A proline on an exposed strand marked the binding site on Peptidase S1 from Tistrella, offering a rigid, nonpolar ring around which the starting nanobody gathered side chains from its framework, CDR2 and CDR3. All structures here were computer models, and effects on binding were predicted from their interfaces rather than measured.

Target sequence: MFVGGCLMLCPQALAADPEGARMAAPHFGTVQLTSGFVQDPYPVGVIGGGTVPAADFVAGCPGFLGGDRPDLVLDFQAGNRPLHLYAVAASDTALVVGFPDGSWRCADDGAAGDRNPALTIDAPASGRYAIWLAGVERRDLPVPGAVIVSEVEPYR

Starting nanobody: QVQLQESGGGLVQPGGSLRLSCAASGSTVSNNVVGWYRQAPGKQREPVAISTNSGNIVYAEPVKGRFTISRDNAQNKVYLQMNSLKPEDTAVYYCWLVDLRRRTASWGQGTQVTVSS

The two are predicted to dock like this:
Amino acid sequence: MFVGGCLMLCPQALAADPEGARMAAPHFGTVQLTSGFVQDPYPVGVIGGGTVPAADFVAGCPGFLGGDRPDLVLDFQAGNRPLHLYAVAASDTALVVGFPDGSWRCADDGAAGDRNPALTIDAPASGRYAIWLAGVERRDLPVPGAVIVSEVEPYR
Amino acid sequence: QVQLQESGGGLVQPGGSLRLSCAASGSTVSNNVVGWYRQAPGKQREPVAISTNSGNIVYAEPVKGRFTISRDNAQNKVYLQMNSLKPEDTAVYYCWLVDLRRRTASWGQGTQVTVSS
């Protein structure tokens, strides 16, 4: 009996699996930091952007990201200080972060004259933060930049 | 104001080498994120190499093993050593700097690299 030929699993479109992507190995490395880290601010070079709408990860988030894995992962041992994450790039971006508890946040550059997305976590949990630099200008445009981790210099 | 000036481009045969130089003023190389980007005719600008002051270095996949980014903090310069050059490396190469205190990015005016037999 021929049943295998009827297994036309019309795969879901190229839509990302945000939870699978959050757990995947990052493109540009894993950074291990403990609260009080000496080099602060701590920049990590990334190439962001991609084909998957950032809104698929966080509703209302602008831009496009690599839907298969994070740009970088931060393994963070938290202390009693807020944690600041921000990015600097040559074009408009948004920062998408998957938190250790499975929640998500997006920071964009919605403030007038401010092209750099920034996120402050007042009481950060220890654990794995999956981070994307989403490119807002257009789909599938590589976005070179830096993601900055800091406890001492909030984005102003 | 941050200013970046690239030099060292030129015409080279396939398999050859070039060393690009980028002189920075108005900011310091040692404290900041620097990189190289390129744009070939009719194509989008693409990243080549990024270096942070924390020692993190990122290379675009087509140049891994052939290109090396480095810094000269005393002269406030960034270099790109390009070995085993291929025709597809033909592009204008731009130096780039992120000033971490100002939270701004700046580009140089570019230097032409042409790889042709």

Numbering ran sequentially along each chain, without an antibody scheme, making that proline the target's Pro144. Each design made one substitution in the nanobody and was compared with the parent sequence, the best up to that point.

The first design put lysine in place of Leu100, a CDR3 residue resting on the target's Pro43 and Ile148. Predicted binding was far weaker, and the nanobody could not be placed reliably. This hydrophobic patch probably offered nothing to compensate for burying a charge.

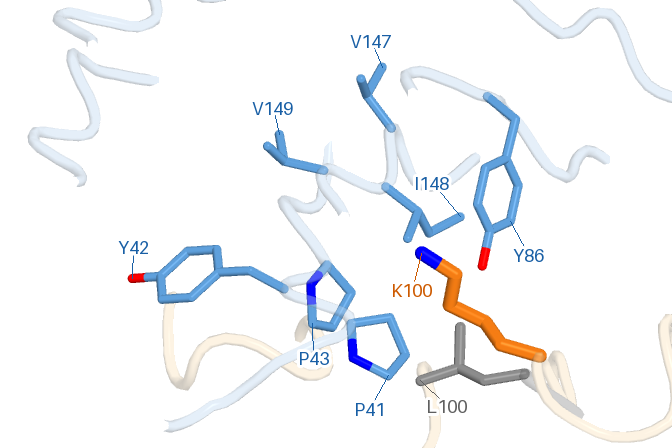
Lysine (orange) in place of Leu100 (gray), overlaid on the parent's pose, with target residues including Pro43 and Ile148 in blue. In every panel, a dashed line is a polar contact in that particular model; the text follows the consensus of the predictions, so the two can differ.

In CDR2, valine in place of Thr52 altered a residue touching the target's Pro43 and Val44. Computed binding went down. The similarly shaped valine kept both contacts, but the nanobody's Asn53 lost its hydrogen bond to target Gln39, suggesting that the threonine hydroxyl helped organize the loop.

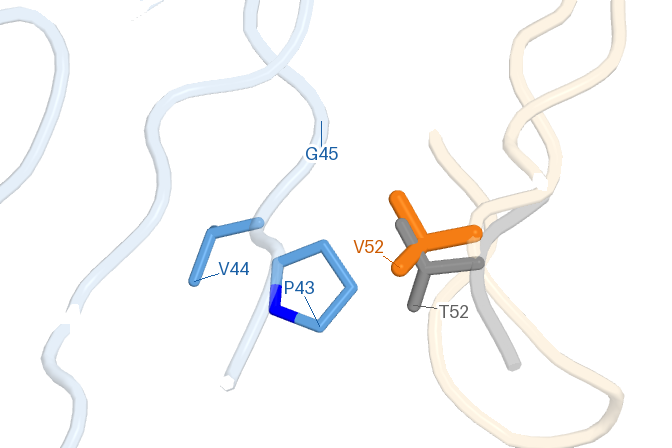
Valine in place of Thr52, beside target Pro43, Val44 and Gly45.

Next came isoleucine in place of Asn56, whose side chain reached from CDR2 to hydrogen-bond with the backbone of target Gly45. This design was expected to be a much weaker binder, and its position on the target was uncertain. Isoleucine's inability to make that bond was a likely cause.

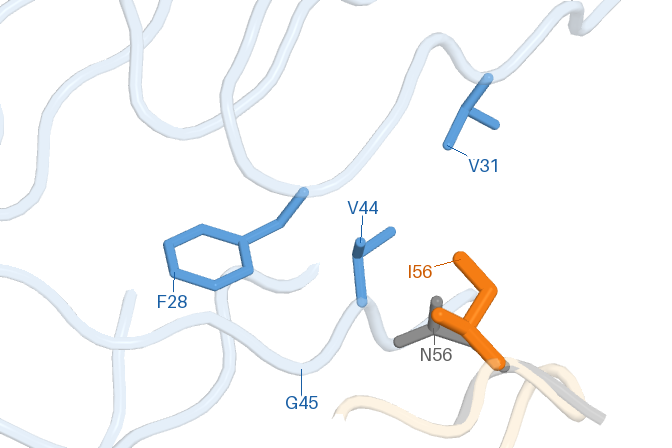
Isoleucine in place of Asn56, overlaid on the parent's pose near target Val44 and Gly45.

Isoleucine in place of Val98 enlarged a CDR3 side chain that lay against target Val88. Computed binding went up sharply, and the substitution entered the parent sequence. Ile98 still touched Val88 and also reached target Gly145. Because glycine has no side chain, the extra carbon plausibly filled a hollow above it.

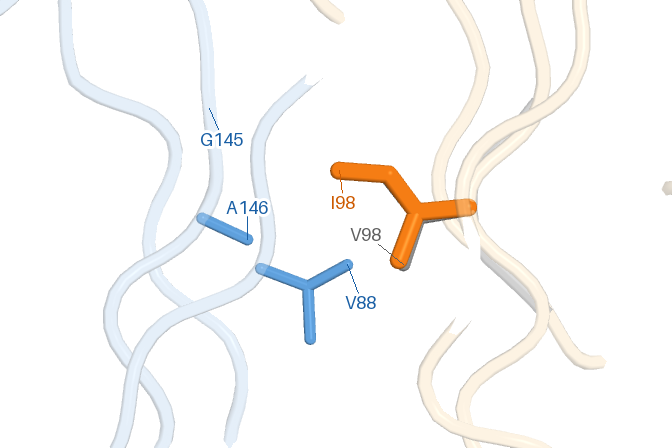
Isoleucine in place of Val98, with target Val88, Gly145 and Ala146.

Serine in place of Arg102 changed a CDR3 residue with no consistent target contact. Predicted binding was stronger, and Ser102 was carried forward. Serine only grazed target Tyr155, while the nanobody's Asn56 gained contact with target Val44. These small changes did not clearly explain the gain.

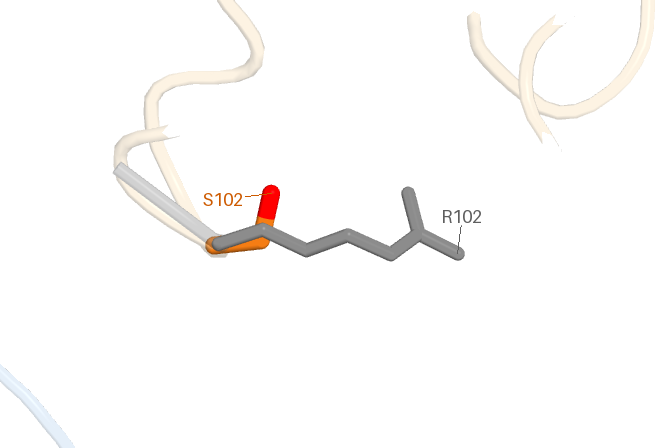
Serine in place of Arg102, with no target residue near enough to draw.

Another design had proline in place of Ser54, a CDR2 residue that touched target Tyr42 and hydrogen-bonded to the backbone of Pro43. Computed binding went down steeply. The Tyr42 contact survived, and the nanobody's Trp96 picked up contact with target Pro144, but the hydrogen bond vanished. Proline cannot donate one, and its ring may also have strained the loop.

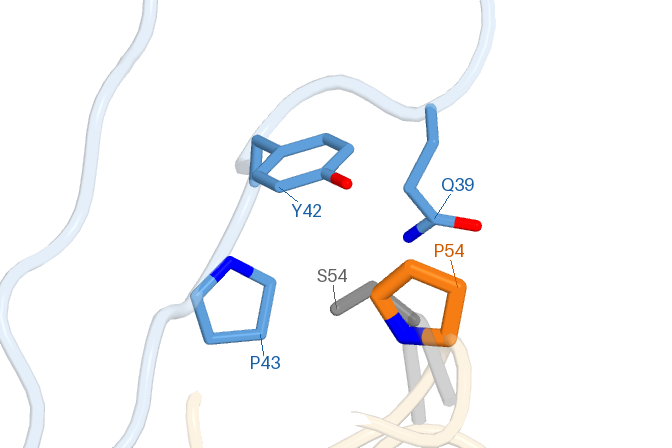
Proline in place of Ser54, near target Gln39, Tyr42 and Pro43.

Methionine in place of Val58 lengthened a CDR2 residue nestled against the target's Phe28, Gly45 and Ile47. Predicted binding was much weaker, with no dependable model of the complex. Methionine is also nonpolar, so its length and flexibility were the likelier problems.

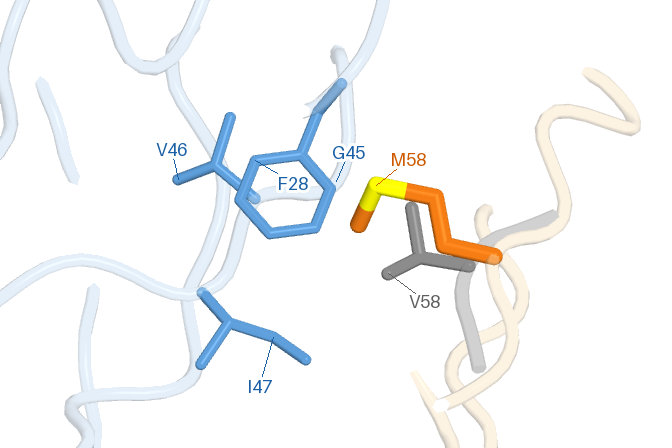
Methionine in place of Val58, among target Phe28, Gly45, Val46 and Ile47.

Tyrosine in place of Asn56 revisited the residue bonded to the backbone of target Gly45, now also touching Val44. Computed binding went far down, and no trustworthy arrangement emerged. Together with the isoleucine result, this suggested that the position needed a small polar group at the proper distance from the backbone.

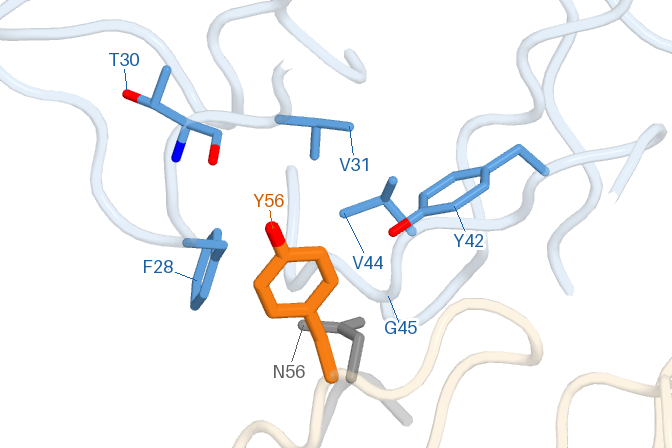
Tyrosine in place of Asn56, overlaid on the parent's pose near target Phe28, Val44 and Gly45.

In CDR3, isoleucine went in place of Arg103, which lay against the target's Tyr86, Pro154 and Tyr155. Its side chain hydrogen-bonded to the Pro154 backbone, and its own backbone to target Asn116. Predicted binding was about the same, so the parent sequence stayed. Isoleucine lost Pro154 but kept the tyrosines and the Asn116 bond, adding packing against target Val88 and Asn116. Gains and losses apparently balanced.

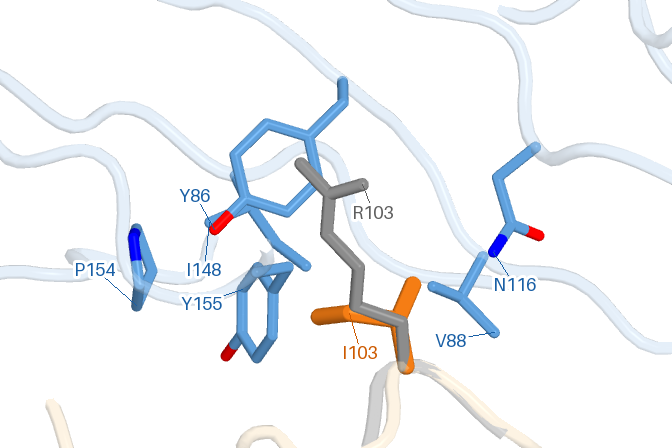
Isoleucine in place of Arg103, with target Tyr86, Val88, Asn116, Pro154 and Tyr155.

Glycine in place of Asn53 altered a CDR2 residue that hydrogen-bonded to target Gln39 through both backbone and side chain. The design was expected to be a weaker binder. Glycine merely brushed Gln39, and the missing bonds, perhaps with a looser loop, probably accounted for the decline.

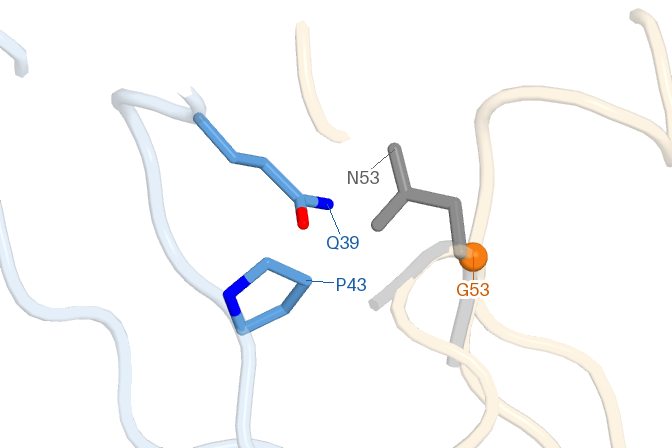
Glycine in place of Asn53, near target Gln39 and Pro43.

Lysine in place of Val58 returned to the contact with the target's Phe28, Gly45 and Ile47. Predicted binding was far weaker, and the modelled complex was unreliable. Like methionine, lysine was probably too long for a spot suited to compact valine, with the added cost of charge on a nonpolar surface.

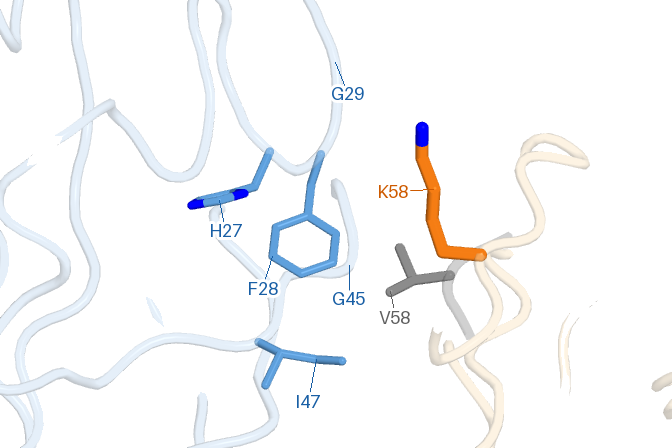
Lysine in place of Val58, beside target Phe28, Gly45 and Ile47.

Tyrosine in place of Ile50 changed a CDR2 side chain lying on the target's Gly45 and Pro144. Computed binding went down greatly, leaving the nanobody's placement in doubt. The aromatic ring may have been too bulky to fit against these strands.

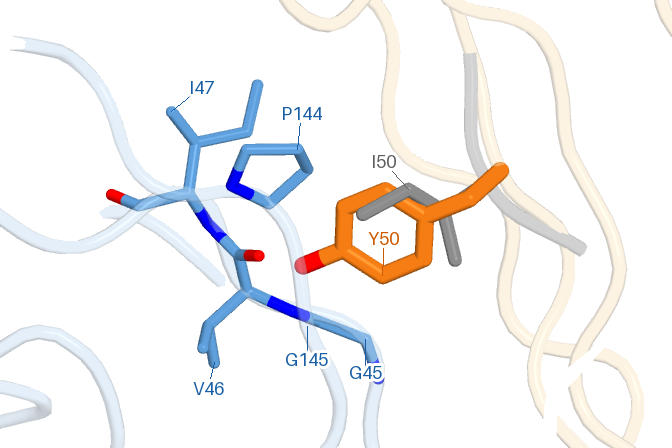
Tyrosine in place of Ile50, overlaid on the parent's pose near target Gly45, Val46 and Pro144.

Isoleucine in place of Ala105 enlarged a CDR3 residue that only skimmed the target's Val88 and Ala89. This design was expected to be a stronger binder and became the parent sequence. Ile105 settled against Ala89, and the nanobody's Ile50 gained contact with target Val46. The larger side chain probably closed a gap that alanine had left.

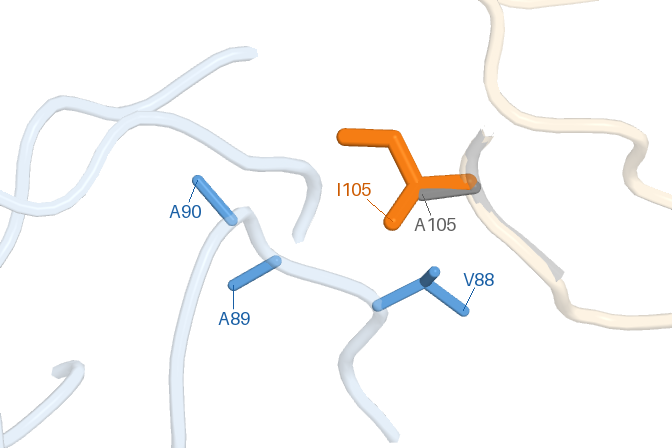
Isoleucine in place of Ala105, with target Val88, Ala89 and Ala90.

Leucine in place of Ile98 moved the branch point of the side chain touching the target's Val88 and Gly145. Predicted binding was much weaker. Leucine kept only Val88, while the nanobody's Val33 lost target Ala146 and its Ile50 lost target Val46. Since neither valine nor leucine reached Gly145, isoleucine's particular shape seemed to matter more than volume alone.

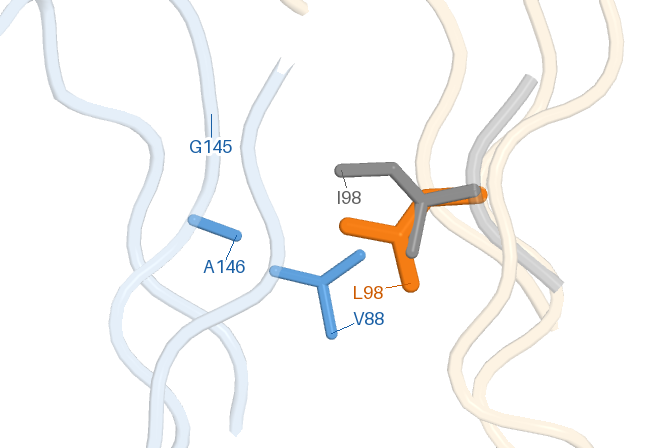
Leucine in place of Ile98, with target Val88, Gly145 and Ala146.

Glutamate in place of Arg103 reversed the charge beside the target's Tyr86, Asn116, Pro154 and Tyr155. Computed binding was essentially unchanged, and arginine was retained. Glutamate lost Pro154, and elsewhere the nanobody's Arg45 came near the like-charged target Arg138. As with isoleucine, the tyrosine contacts and backbone bond to Asn116 persisted, which may explain the position's tolerance.

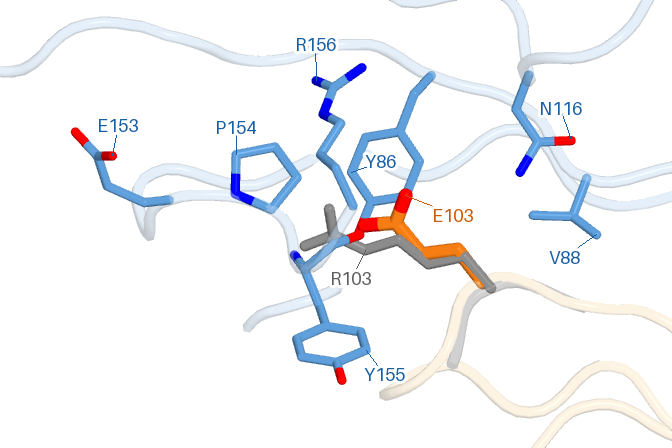
Glutamate in place of Arg103, near target Tyr86, Asn116, Pro154 and Tyr155.

Tryptophan in place of Ser54 brought a large ring to the position that touched target Tyr42 and bonded to the Pro43 backbone. Predicted binding held about level, and serine stayed. Unlike proline, tryptophan preserved the hydrogen bond, and it added packing against target Gln39 and Pro43. Losses elsewhere may have offset this: the nanobody's Asn53 gave up a hydrogen bond to Gln39, and its Ile50 and Asn56 parted from target Val46 and Val44, respectively.

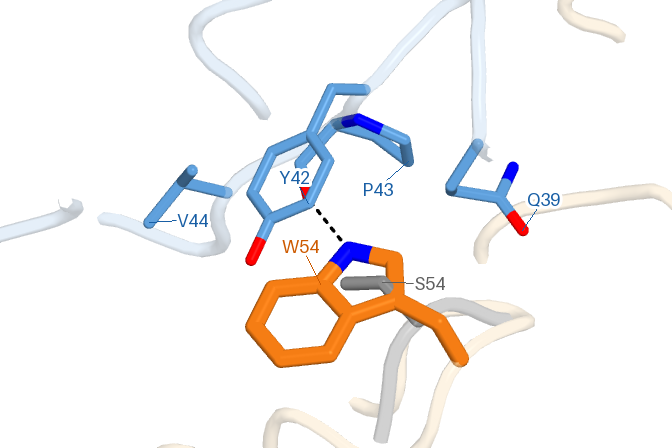
Tryptophan in place of Ser54, with target Gln39, Tyr42, Pro43 and Val44.

The best design overall combined isoleucine in place of Val98, serine in place of Arg102 and isoleucine in place of Ala105. Its interface was modelled with confidence, and it was expected to be a far stronger binder than the starting nanobody.

Final nanobody: QVQLQESGGGLVQPGGSLRLSCAASGSTVSNNVVGWYRQAPGKQREPVAISTNSGNIVYAEPVKGRFTISRDNAQNKVYLQMNSLKPEDTAVYYCWLIDLRSRTISWGQGTQVTVSS

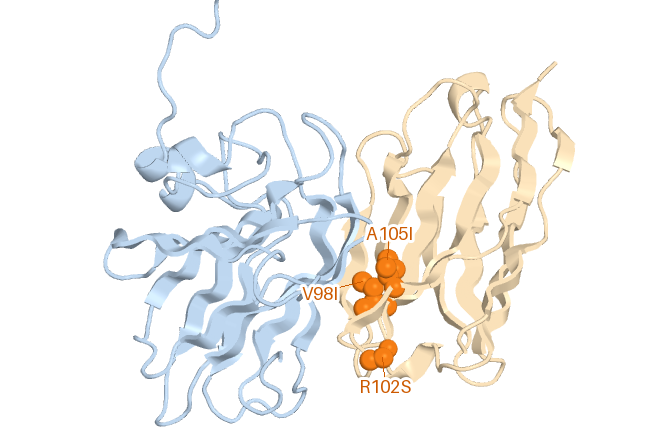
The whole final complex, with the target pale blue, the nanobody pale orange and side chains that differ from the start as orange spheres.

Against this target, the predictions favored closely fitted aliphatic side chains. In CDR3, these were Ile98 on the target's Val88 and Gly145, Leu100 on its Pro43 and Ile148, and Ile105 on its Ala89. In CDR2, Ile50 covered the target's Gly45, Val46 and Pro144, and compact Val58 met its Phe28, Gly45 and Ile47. The framework's Tyr37 and Pro47 also flanked target Pro144, though neither was varied.

The predictions also favored polar residues along CDR2: threonine at 52, asparagine at 53 for target Gln39, a hydrogen-bond donor at 54 for the backbone of target Pro43, and asparagine at 56 for that of Gly145. Serine was preferred to arginine at 102, while 103 accepted positive, negative and nonpolar side chains. The changes to avoid in the binder were lysine at 100, long side chains at 58, a bulky ring at 50 or 56, leucine at 98, and substitutions that removed CDR2's hydrogen bonds without compensating contacts.